Client: A lone arginine stands among lysines, threonines, tyrosines and leucines at this site on a DUF1027 domain-containing protein from Mollicutes. I have a 72-residue minibinder for it.

The target sequence is MIEIGNKKFEIVKDYRDGFDEEVFTKKYTGTLDKYNVIVGDISSNLLRLKGFTTKGNKRSSKHVNAIPDYLNEACNYNCPYFIVKRVSD

The starting binder is GPPLTAEQAIQRLRSLEKKINAAVDKGDEDRSDDLVQYFVNVAFEYLDDKNYEKHKPVIEKLVARAKKKADQ

In silico complex, binder last:
Amino acid sequence: MIEIGNKKFEIVKDYRDGFDEEVFTKKYTGTLDKYNVIVGDISSNLLRLKGFTTKGNKRSSKHVNAIPDYLNEACNYNCPYFIVKRVSD
Amino acid sequence: GPPLTAEQAIQRLRSLEKKINAAVDKGDEDRSDDLVQYFVNVAFEYLDDKNYEKHKPVIEKLVARAKKKADQ
Repeated sequence: MIEIGNKKFEIVKDYRDGFDEEVFTKKYTGTLDKYNVIVGDISSNLLRLKGFTTKGNKRSSKHVNAIPDYLNEACNYNCPYFIVKRVSD
Repeated sequence: GPPLTAEQAIQRLRSLEKKINAAVDKGDEDRSDDLVQYFVNVAFEYLDDKNYEKHKPVIEKLVARAKKKADQ
């Protein structure tokens, strides 16, 4: 379980040990608060974070259905990545 | 391509900040949120680079300013 302030997250996927709690916490911003799923990828050895939602329009680029396409574009050639979900209140 | 100079890196951040402000002015929250997260990702890349060590204070100030916009 990962905590940032009063927010809690569970790791759903951690491909090739991409998840590092210190780096995730450092790069997390309040702009991610409205999303309940966060994908991190380490393309070019630098972590990027992008938020996704399980709600609303399933064809939106912000919906979790877009994650495979996002990773195909962002995570060239088998880069490490992770997926975390926000849990509990 | 070649590494950015510190001046070029800072100008890139200032250009991104202008785009953030424009998106905020238009009320385009999805775009402004994406731009802020992208800004932060780029800025921390520079903060971890020893070539920009002398410029860390100005970069940190730009990061703080961008995060403050996100809270609106």

Consultant: Its second helix makes most of the contacts. Every structure and binding outcome here is a prediction, with no measurement behind it. Each mutant changes the binder and is compared with the parent, the best design so far.

Client: Would you rate N51K positive, negative or null for affinity?

Consultant: Null, by prediction. This loop position has no steady target contact, and the lysine cannot be placed reliably. N51 stays.

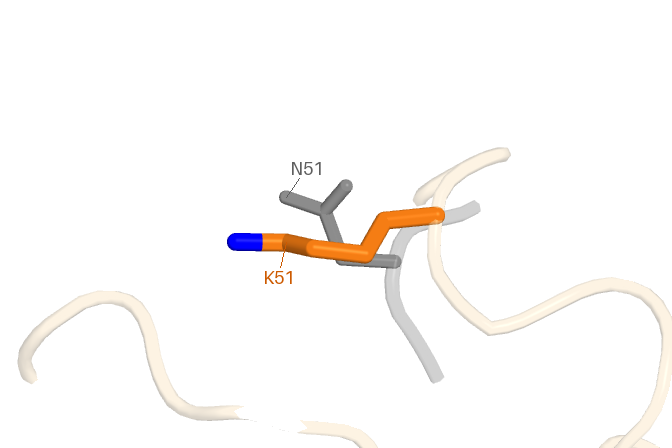
N51K, with no target residue near enough to draw; close-ups show old side chains gray, new ones orange and target residues blue. Throughout, dashed lines are the polar contacts of just the one model drawn; the text goes by what most predictions agree on, which may be fewer bonds.

Client: Could V36N with N41I boost binding?

Consultant: No, predicted binding falls. On helix 2, V36 rests against target T31 and N41 against target R48. The mutant's pose is uncertain and either change could be responsible, so both are dropped.

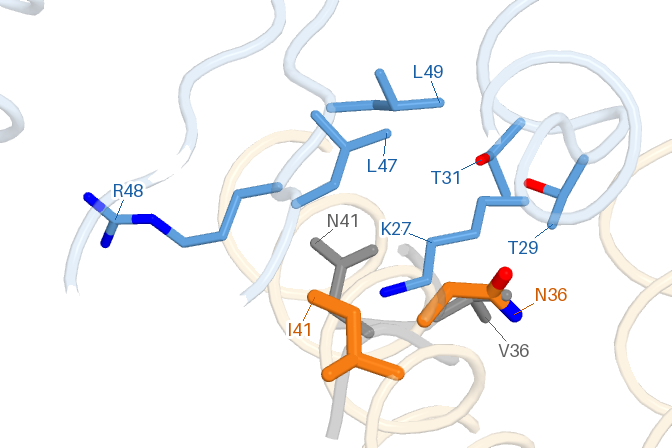
V36N and N41I near target T29, T31 and R48.

Client: Does D48E bind more strongly than the parent?

Consultant: No, computed binding is about equal. D48, late in helix 2, forms a salt bridge with target K26, which the longer glutamate only grazes. That bridge seems dispensable, but the parent stands.

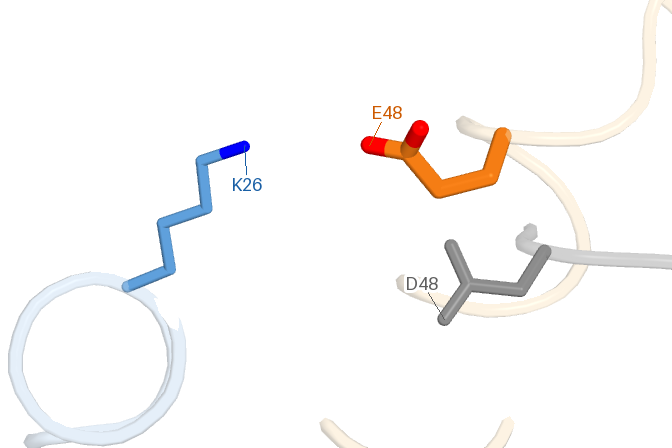
D48E beside target K26.

Client: How do you rate D34V?

Consultant: Negative for predicted affinity. D34, on helix 2, pairs with target K62. Valine has no charge to offer that lysine, a plausible cause, though its placement is unresolved.

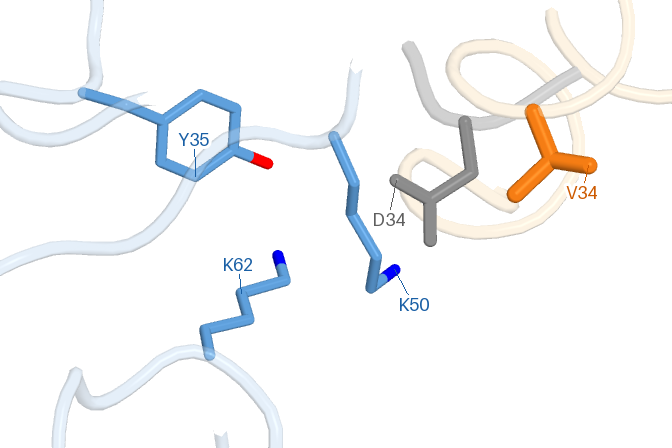
D34V near target Y35, K50 and K62.

Client: Could D34Q with F44G help?

Consultant: No, expect weaker binding. The pair removes the charge facing target K62 and the ring lying against target K26 and K27. Glycine also tends to destabilize helices. With no dependable pose, I cannot divide the blame.

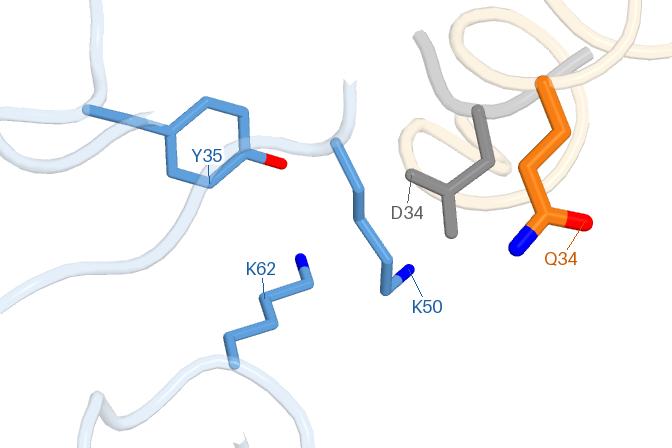
D34Q near target Y35, K50 and K62.

Client: Does K67L strengthen binding?

Consultant: No, the prediction roughly matches the parent. K67, on helix 3, only brushes target T29, so there is probably little to lose. The leucine's placement is unclear, and K67 stays.

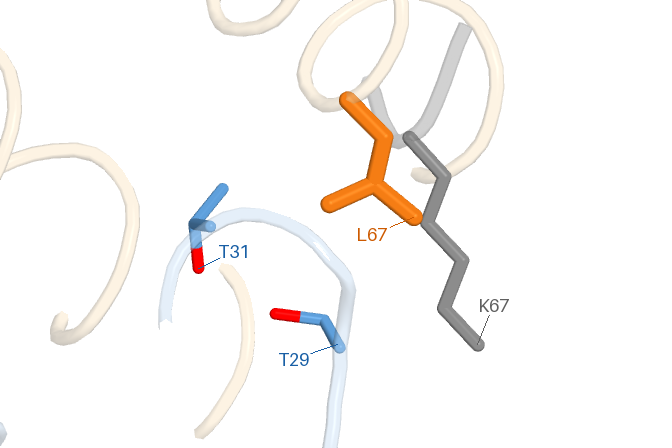
K67L near target T29 and T31.

Client: What is your rating for V36N with K67N?

Consultant: Negative, as modelled, and without a reliable pose. Both mutants containing V36N fare worse, while position 67 tolerates leucine. I suspect target T31 prefers a nonpolar neighbor, but V36N never appears alone.

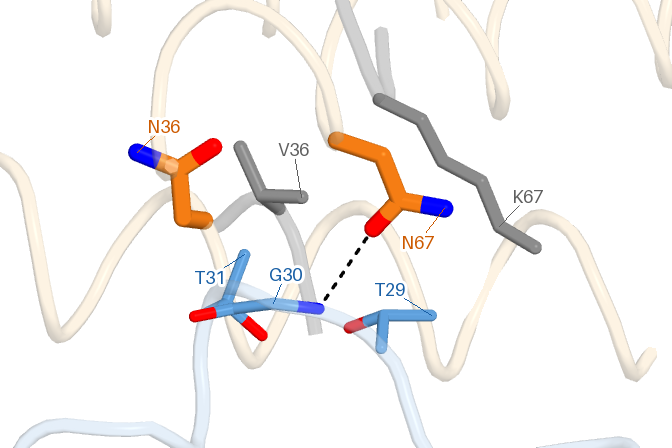
V36N and K67N near target T29, G30 and T31.

Client: Could D30E improve affinity?

Consultant: No, predicted affinity stays level. D30, early in helix 2, bridges to target K34, while glutamate just skims target K62. Binder D33 also pairs with K34 in the parent, which may cushion the loss. D30 remains.

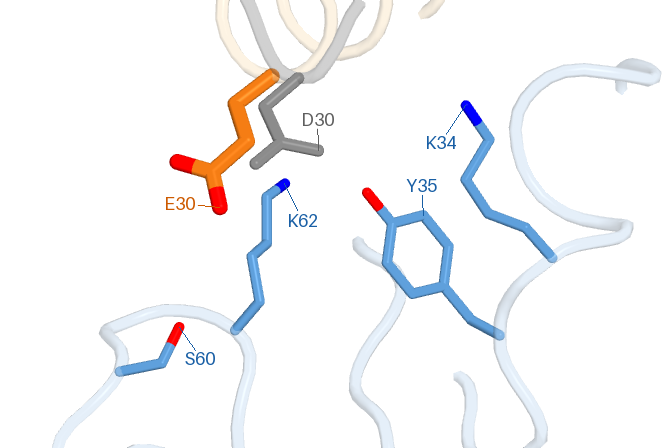
D30E near target K34 and K62.

Client: Does E45D give tighter binding?

Consultant: No, it is computed to be much the same. E45, on helix 2, leans on target L46. Aspartate keeps that contact and adds a salt bridge to target K27, without evident benefit. The parent is unchanged.

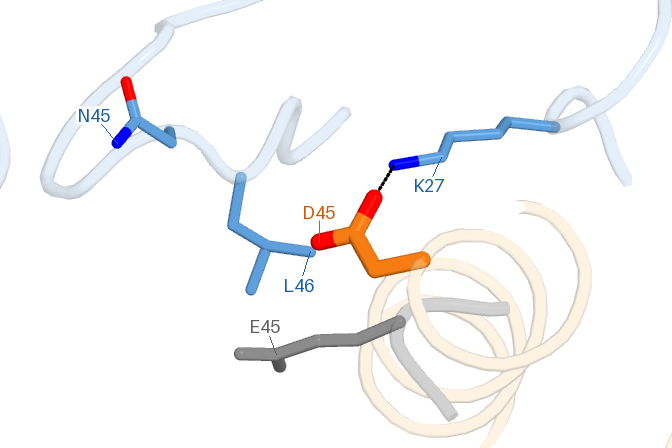
E45D near target K27, N45 and L46.

Client: Is F44V positive, negative or null?

Consultant: Positive, by prediction, so it becomes the parent. Like the ring, valine sits against target K26 and K27. Hydrogen bonds also appear from binder Q37 to the target T29 backbone, and from the binder N41 backbone to target K27. Perhaps the smaller side chain lets the helix settle closer.

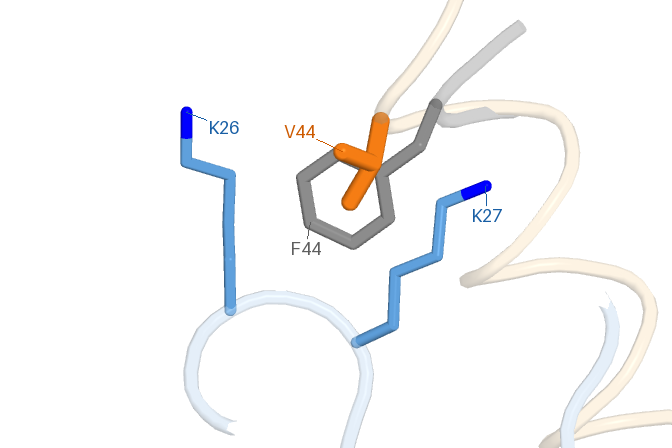
F44V against target K26 and K27.

Client: Could V40H with E45D boost binding?

Consultant: Yes, modelled binding improves, and both are carried forward. V40, midway along helix 2, touches target T29. Histidine keeps that contact, reaches target K27 and hydrogen-bonds to the target K26 backbone. D45 retains the K27 salt bridge that E45 makes in this parent, but leaves target L46, which binder V42 now meets. E45D alone was neutral earlier, which points to histidine, though that was a different parent.

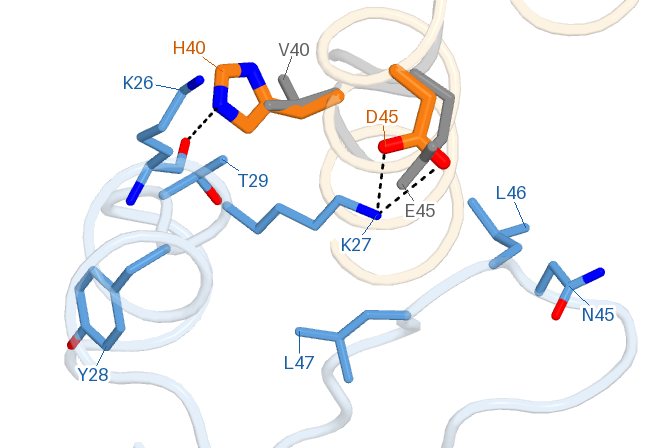
V40H and E45D near target K26, K27, T29 and L46.

Client: Does H40T bind more strongly?

Consultant: No, predicted binding is far weaker. Threonine loses target K26 and K27 and scarcely reaches T29. Binder Q37 also loses its packing and backbone bond with target T29, and binder D30 its bridge to target K34. Histidine's reach and hydrogen bonding seem to steady the wider interface, so it stays.

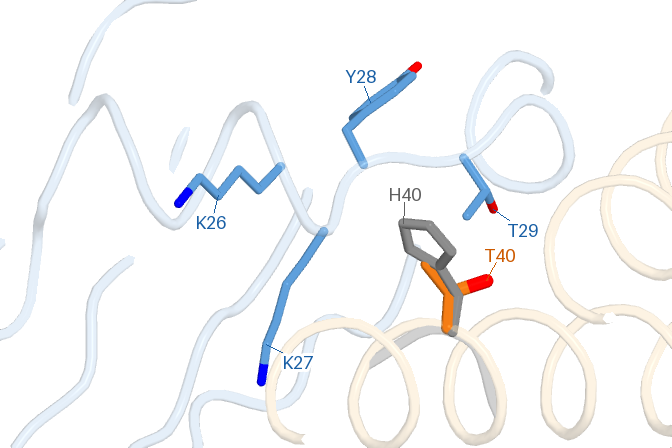
H40T near target K26, K27 and T29.

Client: How would you rate V44A?

Consultant: Strongly negative for computed affinity. The pose is uncertain, but alanine is probably too small to cover the hydrocarbon stems of target K26 and K27. Since valine also beats phenylalanine, an intermediate size seems to fit.

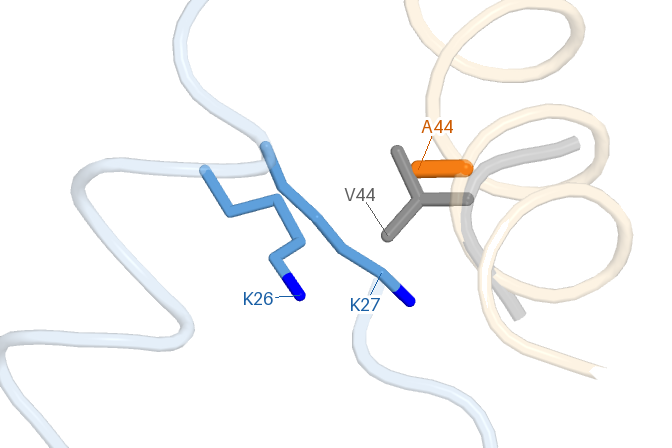
V44A beside target K26 and K27.

Client: Could D45A raise affinity?

Consultant: No, expect a large drop. Alanine gives up the salt bridge and makes only glancing contact with target K27 and L46, while binder V42 comes away from L46. Given that glutamate and aspartate performed alike, the charge probably matters more than the length. D45 stays.

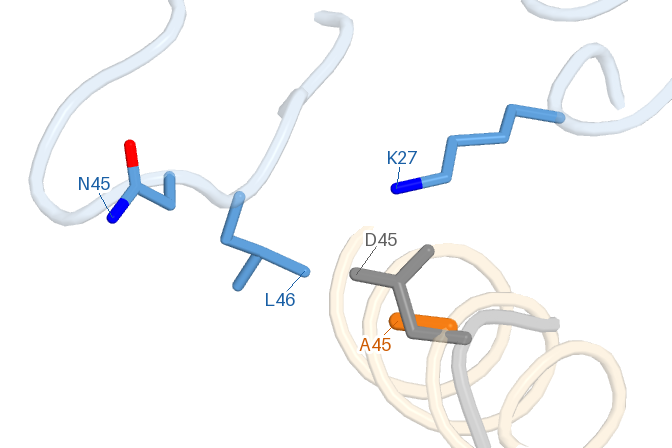
D45A near target K27, N45 and L46.

Client: Does N41D produce stronger binding?

Consultant: Yes, far stronger by prediction, making it the new parent. Both residues rest against target R48, bond to the target L49 backbone, and bond through their own backbone to target K27. Aspartate actually loses asparagine's other K27 contacts, so contacts don't explain the gain. A negative charge may suit the basic surroundings, although no salt bridge appears.

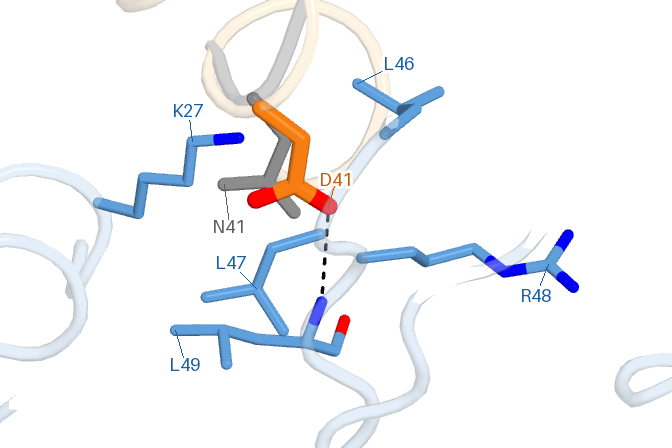
N41D near target K27, R48 and L49.

Client: What rating does D48L get?

Consultant: Null, as modelled. Leucine trades the salt bridge with target K26 for packing against it. As with glutamate, losing the bridge seems to cost little. D48 is kept.

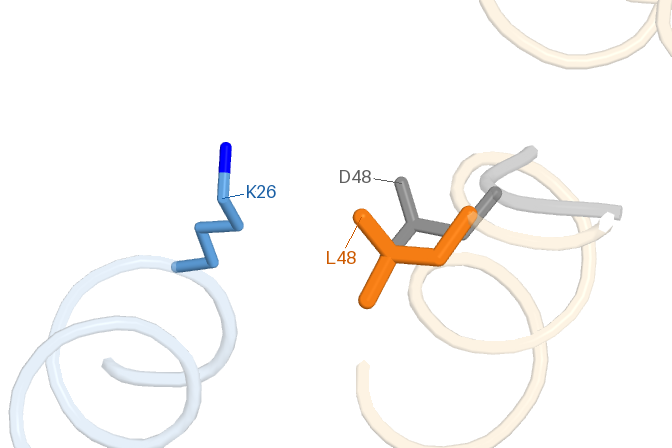
D48L beside target K26.

Client: Could E29D boost binding?

Consultant: No, binding is expected to hold steady. Either acid, early in helix 2, has only marginal contact with target K34, so E29 stays.

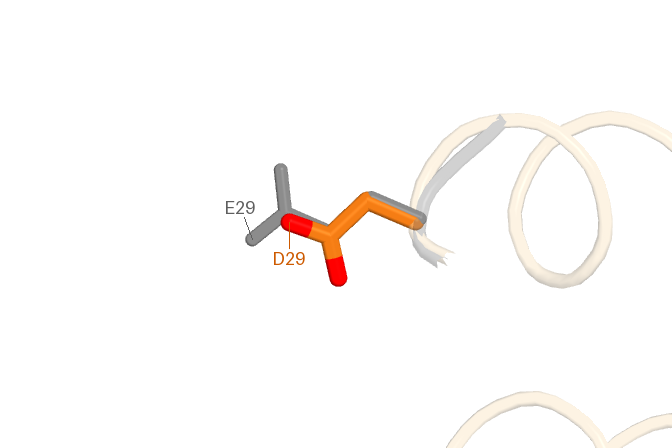
E29D, with no target residue near enough to draw.

Client: Which design comes out best?

Consultant: The one carrying V40H, N41D, F44V and E45D. It is predicted to bind far better than the start, with a confidently modelled interface.

Its sequence is GPPLTAEQAIQRLRSLEKKINAAVDKGDEDRSDDLVQYFHDVAVDYLDDKNYEKHKPVIEKLVARAKKKADQ

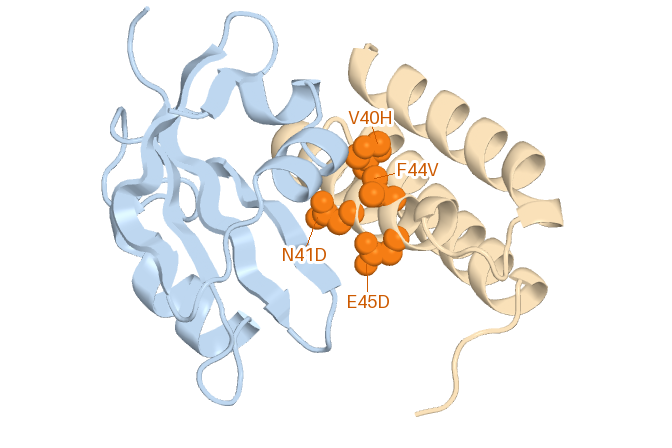
The final complex, with the target pale blue, the binder pale orange and the changed side chains as orange spheres.

Client: What does this target want from a binder?

Consultant: The predictions favor an acidic helix with well-sized packing residues. At the core, they favor histidine at binder position 40, spanning target K26, K27 and T29; aspartate at 41, by target R48 and L49; valine at 44, against target K26 and K27; and an acid at 45, paired with target K27.

They also favor keeping binder D34, which finally bridges target K50 and K62, and more tentatively V36, against target T31. Binder Q37 bonds to target K27 and T29, D33 pairs with target K34, and Y38 and V42 cover target L46, though none of these is varied.

Binder positions 29, 30, 48, 51 and 67 tolerate the single changes tried. The predictions argue against removing the charge at 34 or 45, shortening 40 to threonine, or making 44 as small as alanine or as bulky as phenylalanine.